Designing a minibinder for a DUF3077 protein

The target is a DUF3077 domain-containing protein, and the sequence used here may be just one domain of it: MINPTTTVEEALSEAIALTLSVSSILGALTTSDEEHACLYALEIAAEMAGDLVDAALDSLREEGQQ

Its binding site is mostly helical, a long hydrophobic surface bordered by charged side chains. The starting binder has 83 residues and meets this surface with two helices: NRLGRKRNHPLTAAEKAELIRLSEPNLTAINDFVPPVSRPLEVARDGGGDAAERELRSLFAKAVAAAALMKKYSLEIQEVLDA

This is the structural model for those sequences.
């Protein structure tokens, strides 16, 4: 995910979409015989979500100091 | 009255504080998420012995638990953003 000129709300919304997708896909994998080739994609998606939440936290804390 | 409500103002101080409060454990859950490694799990199921099987199942269970926490906090954050 490219980090464009993004508000805190946009960053958190994108992180939410990624985390819900990770949860949904992992749940499907634990209840089926599906190929596990997408496990790497889950790692990438979680990493991107963490970067977005971390950036949003930094922004929220900085705004509070102003 | 929440249905169709569009945010008319920037985040309030209370909303920012709540987002920080929710985002911290959300980030912790995200960082705790270690996806189960597909190839070692397949090897363990094919003949890796009981101890290896239990270890891999434990790793899978931990990933599922972290994913559930990510979902929980993400839905709570969504509710603040939708308020």
């Amino acid at each position: 995910m490219i980090n464009p000129t993004t508000t805190v709300e946009e960053a958190l919304s994108e992180a939410i979409a990624l985390t819900l997708s990770v949860s949904s896909i992992l749940g499907a994998l634990t209840t089926s015989d599906e190929e596990h080739a997408c496990l790497y994609a889950l790692e990438i998606a979680a990493e991107m979500a963490g970067d977005l939440v971390d950036a949003a936290l930094d922004s929220l804390r900085e705004e509070g100091q102003q | 009255n929440r249905l169709g409500r569009k945010r008319n103002h920037p985040l309030t101080a209370a909303e920012k504080a709540e987002l920080i409060r929710l985002s911290e454990p959300n980030l912790t859950a995200i960082n705790d998420f270690v996806p189960p490694v597909s190839r070692p799990l397949e090897v363990a199921r094919d003949g890796g012995g009981d101890a290896a099987e239990r270890e891999l199942r434990s790793l899978f269970a931990k990933a599922v638990a972290a994913a559930a926490l990510m979902k929980k906090y993400s839905l709570e954050i969504q509710e603040v953003l939708d308020a």

The binder's first helix lies against target residues including A46, V53, L57 and L60, while its second covers target I16, L20 and L26. All structures and outcomes here come from computer modelling, and none is an experimental measurement. Each design makes one or more replacements in the incumbent, the best binder so far, and is compared with it.

1. What does M to L at position 70, in the second helix, do? Prediction: computed affinity falls. The methionine reaches target T19 and V22, whereas leucine keeps only T19. Both are hydrophobic, so the likely difference is shape: a shorter, branched side chain cannot extend as far.

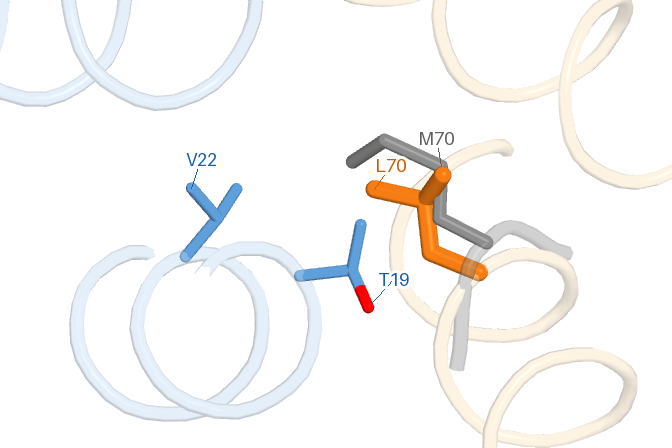
M to L at position 70, with the old side chain in gray, the new one in orange, and target T19 and V22 in blue. These views use one predicted model apiece and draw its polar contacts as dashes; the discussion ignores those that don't recur across predictions.

2. How does F to P at position 33, in the first helix, fare? Prediction: modelled affinity falls sharply. The phenylalanine sits among target V22, L26, L42 and A46, and the proline variant cannot be placed reliably on the target. Proline removes a large hydrophobic ring and tends to disrupt helices, and either effect could contribute.

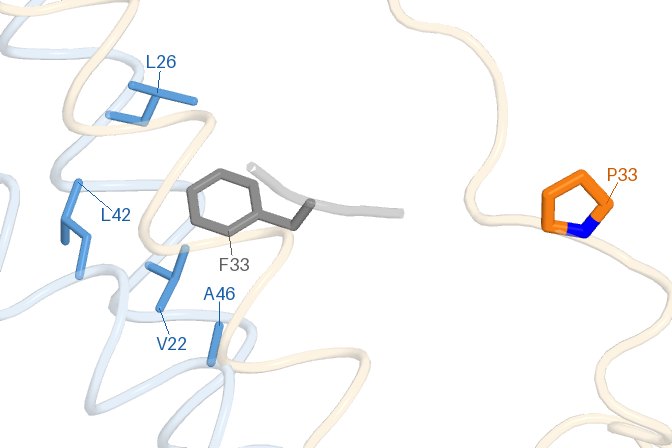
F to P at position 33, overlaid on the incumbent's pose, with target V22, L26, L42 and A46.

3. What happens with K to V at position 16, S to Y at position 23 and L to Y at position 81? Prediction: the combination is expected to impair binding severely. In the incumbent's first helix, K16 touches target L60 and forms a salt bridge with target E63, while S23 meets target L57. Binder L81, in the second helix, rests against target E9. The variant's placement is uncertain. A lost charge pair or crowding by the tyrosines might be responsible, but their effects cannot be separated.

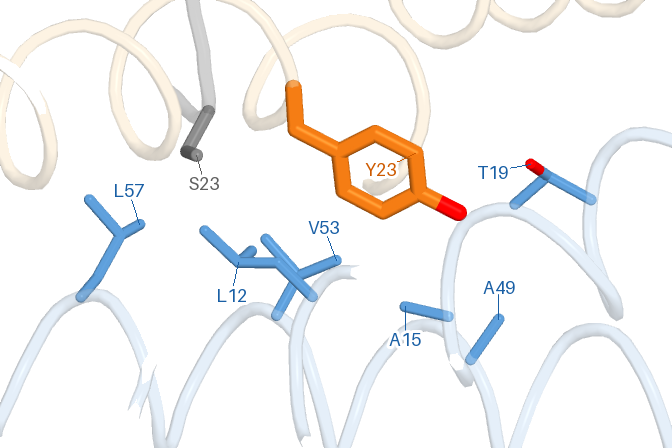
S to Y at position 23, overlaid on the incumbent's pose, with target L12, A15, T19, A49, V53 and L57.

4. What about F to R at position 33? Prediction: there is a large fall in computed affinity. Arginine holds none of the ring's contacts with target V22, L26, L42 and A46, and the binder moves on the target. Burying a charge in such a pocket is costly. Together with the proline result, this suggests that the pocket needs hydrophobic bulk.

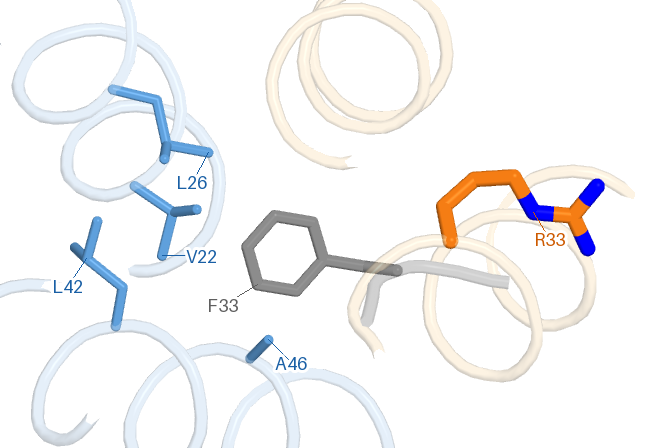
F to R at position 33, with target V22, L26, L42 and A46.

5. What follows from L to E at position 81, near the binder's end? Prediction: modelled affinity drops steeply. Leucine lies against target E9, and with glutamate there is no dependable bound arrangement. Repulsion between the two acidic side chains is a plausible cause.

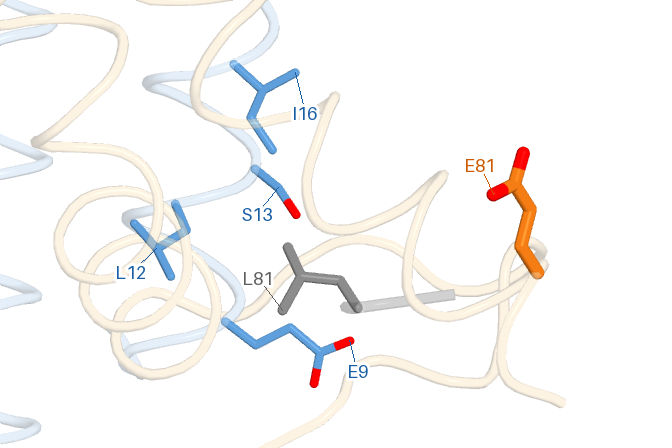
L to E at position 81, overlaid on the incumbent's pose, with target E9, L12, S13 and I16.

6. What does E to L at position 24, in the first helix, change? Prediction: computed affinity stays about the same. Leucine keeps the contact with target L57 but gives up the salt bridge to target R61. Elsewhere, binder P35 gains target L39 and binder L81 loses target E9. The bridge appears dispensable, as charge pairs exposed to water often are. A tie leaves the incumbent in place.

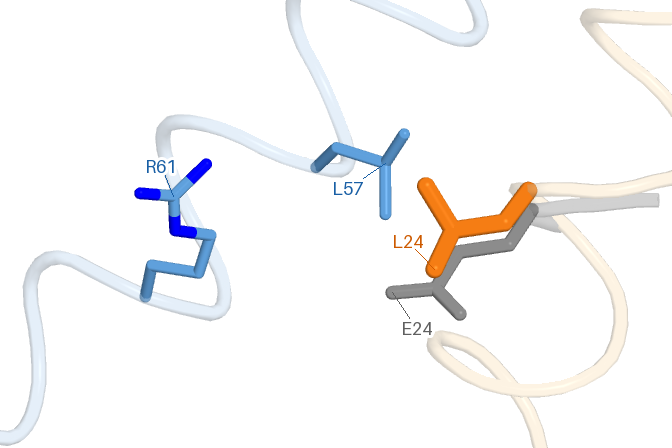
E to L at position 24, with target L57 and R61.

7. How does L to N at position 27, a turn farther along, fare? Prediction: the replacement is expected to impair binding. Leucine covers target G50, V53 and D54. Asparagine retains V53 and hydrogen-bonds to D54, but loses G50. The new bond probably fails to repay the loss of nonpolar cover over the glycine.

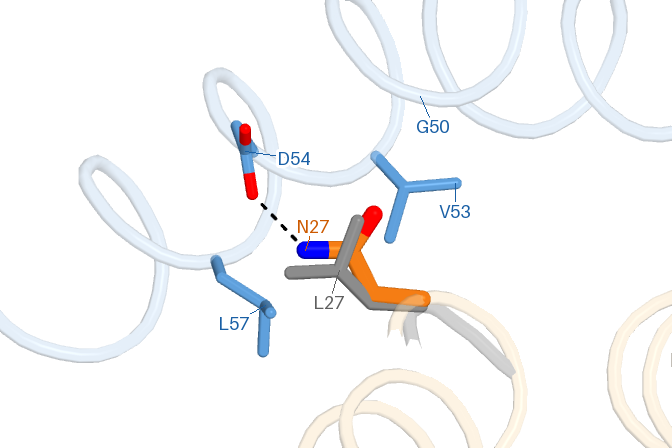
L to N at position 27, with target G50, V53, D54 and L57.

8. What is the effect of Y to F at position 73, in the second helix? Prediction: modelled affinity is essentially unchanged. Neither ring makes lasting contact with the target, which may be why removing the hydroxyl matters so little. The tyrosine stays.

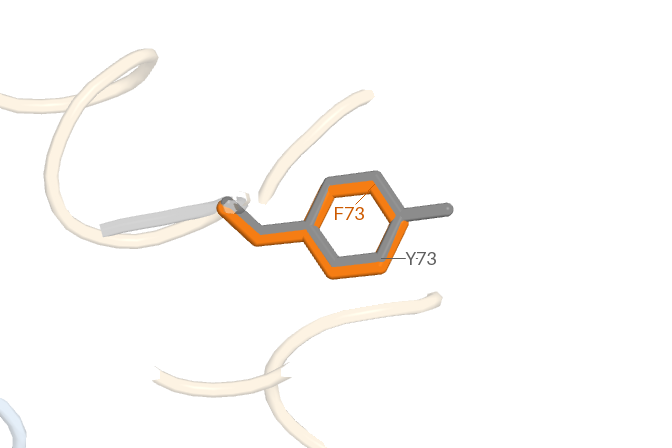
Y to F at position 73, with no target residue near enough to draw.

9. What about L to F at position 19, in the first helix? Prediction: computed affinity holds roughly level. Both side chains meet target L12, so the larger ring seems to be tolerated without adding much. Binder S74 gains target L20 and binder L81 gains target S13, while binder Q78 loses target I16. The replacement is not kept.

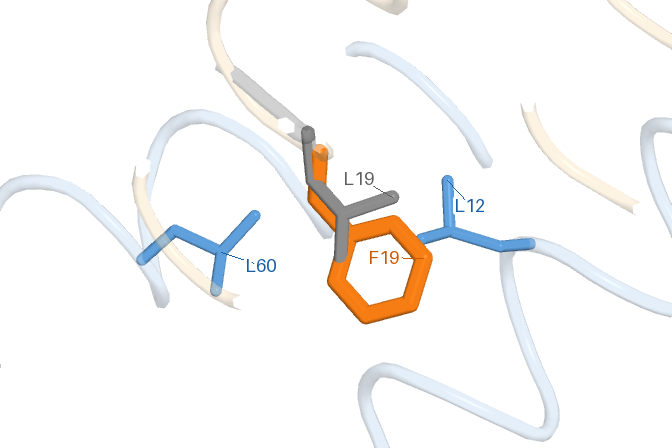
L to F at position 19, with target L12 and L60.

10. What comes of I to V at position 20, L to G at position 27 and F to L at position 60? Prediction: modelled affinity falls. In the first helix, valine preserves the contacts with target L57 and L60, but glycine loses target G50 and D54 and only grazes V53. In the second, phenylalanine meets target L26 and T30, whereas leucine just brushes L26. All three side chains shrink, so thinner packing is a reasonable explanation, though no single replacement can be blamed.

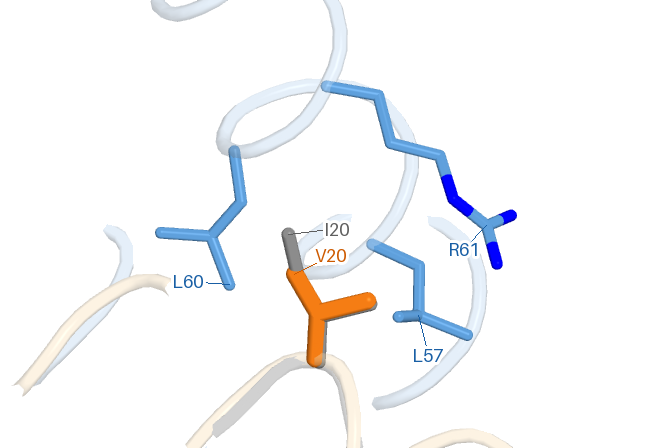
I to V at position 20, with target L57, L60 and R61.

11. What does P to R at position 35, in the first helix, do? Prediction: computed affinity rises. Proline touches target E43, while arginine has no consistent partner. New contacts appear elsewhere: binder V34 with target E47, binder L41 with target Y40, and binder L56 with target H36. Removing proline may let the helix settle more closely against the target. This design becomes the incumbent.

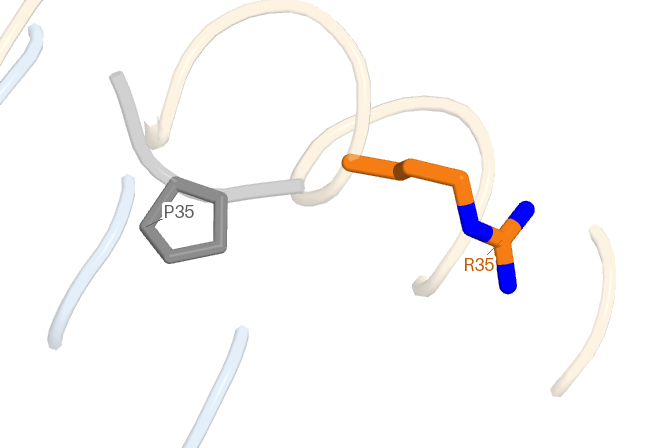
P to R at position 35, with the old binder overlaid on the new pose and no target residue near enough to draw.

12. How does E to Q at position 53, in the second helix, fare? Prediction: modelled affinity hardly moves. Either side chain lies against target H36, suggesting that this contact does not need a negative charge. Binder L56 loses its own contact with that histidine. The incumbent stands.

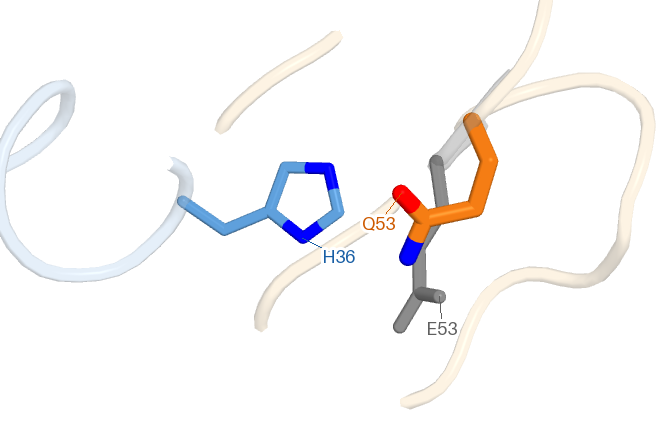
E to Q at position 53, with target H36.

13. What happens with R to A at position 7, I to T at position 20 and L to P at position 56? Prediction: together they are expected to impair binding greatly. Alanine removes a salt bridge from a binder loop to target E9. Threonine only skims target L57 and L60, where isoleucine makes full contact. Proline loses target H36 and may distort the second helix, whose A67 also parts from target S23. Any of these losses could contribute.

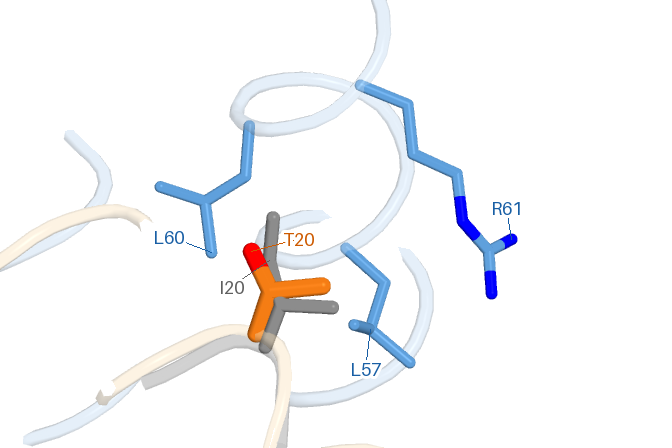
I to T at position 20, with target L57, L60 and R61.

14. What comes of N to Y at position 26, S to G at position 38 and F to Y at position 60? Prediction: the combination is expected to improve binding. In the first helix, N26 scarcely reaches target V53. Tyrosine there lies against target A15, T19 and V53, hydrogen-bonding to T19 and the backbone of A15. Glycine gives up the serine's hydrogen bond to target E43, and binder Y60 keeps only L26 of the target patch L26, L29, T30 and L39 that phenylalanine covers in the incumbent. Among other shifts, binder R45 gains target H36. Binder Y26 has the most promising new contacts, but no design tests it alone. All three replacements carry forward.

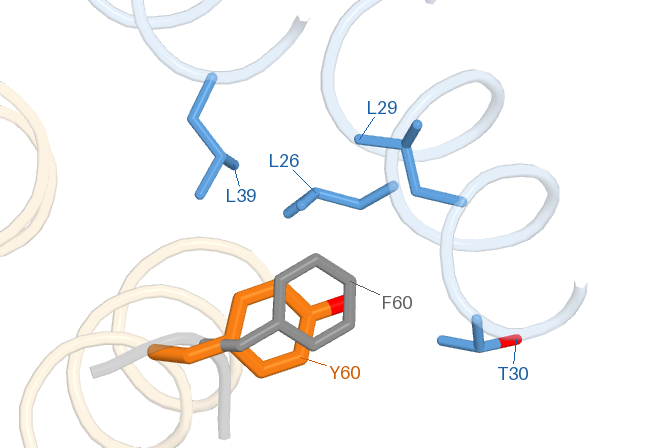
F to Y at position 60, with target L26, L29, T30 and L39.

15. What about Y to K at position 26, F to W at position 33 and R to Y at position 45, all in the first helix? Prediction: computed affinity falls a long way. Lysine keeps target V53 and a hydrogen bond to T19 but loses A15. Tryptophan retains target L26 and L42 without V22 or A46, and binder Y45 loses target H36. The binder also changes position, and its V37 leaves target L39 and E43. Tryptophan may be too large for the pocket, although the other replacements cloud that reading.

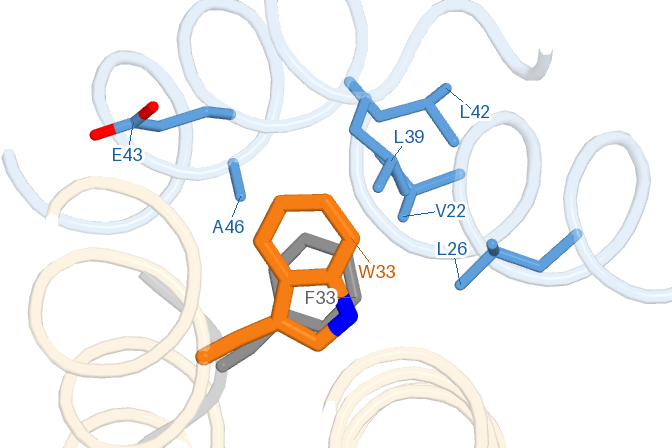
F to W at position 33, with target V22, L26, L39, L42, E43 and A46.

16. What is the effect of P to Y at position 40, in the first helix? Prediction: modelled affinity rises. Proline makes no persistent contact, whereas tyrosine hydrogen-bonds to target E35 and leans on target L39. Binder L41 gains target H36 and Y40, and binder A44 takes over from R45 against that histidine. The benefit may come from the ring and its hydroxyl, from a more regular helix, or from both. The replacement is kept.

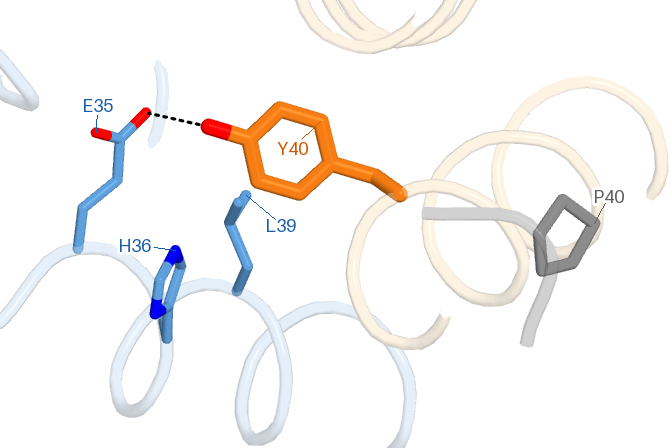
P to Y at position 40, with the old binder overlaid on the new pose, beside target E35, H36 and L39.

Design 16 is the best overall, with a confidently modelled interface and far better predicted binding than the start. It carries Y26, R35, G38, Y40 and Y60: NRLGRKRNHPLTAAEKAELIRLSEPYLTAINDFVRPVGRYLEVARDGGGDAAERELRSLYAKAVAAAALMKKYSLEIQEVLDA

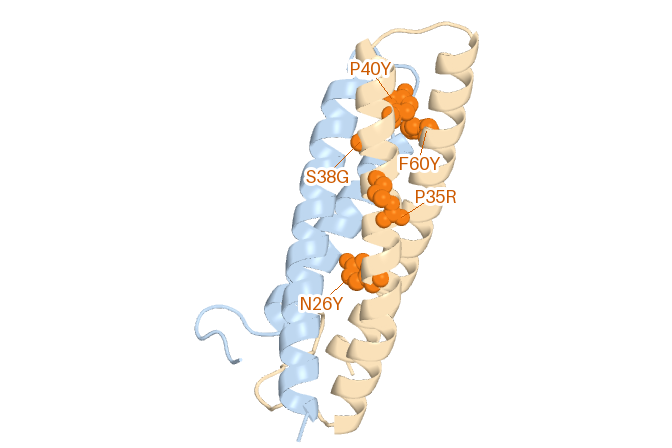
The final complex, with the target in pale blue, the binder in pale orange, and side chains that differ from the start as orange spheres.

What does this target want from a binder? The predictions favor well-fitted hydrophobic side chains along the first helix: phenylalanine at position 33 for target V22, L42 and A46, leucine at 27 over target G50 and V53, and a branched nonpolar residue at 20 against target L57 and L60. On the second helix, they prefer methionine to leucine at 70, and leucine to glutamate at 81.

They also favor tyrosine where its ring can cover a nonpolar surface while its hydroxyl finds a partner, as at position 40 beside target E35 and L39, and probably at 26 beside target A15 and T19. The evidence for positions 20 and 26 comes only from combined replacements. Both designs that remove a proline from the first helix improve predicted binding, while positions 19, 24, 53 and 73 tolerate the replacements tried without benefit.

The predictions argue against proline or a charged side chain at position 33, a small polar residue at 27, and an acid facing target E9. Shrinking several interface side chains at once also looks unfavorable, and a new hydrogen bond seems most useful when it adds to hydrophobic packing without displacing it.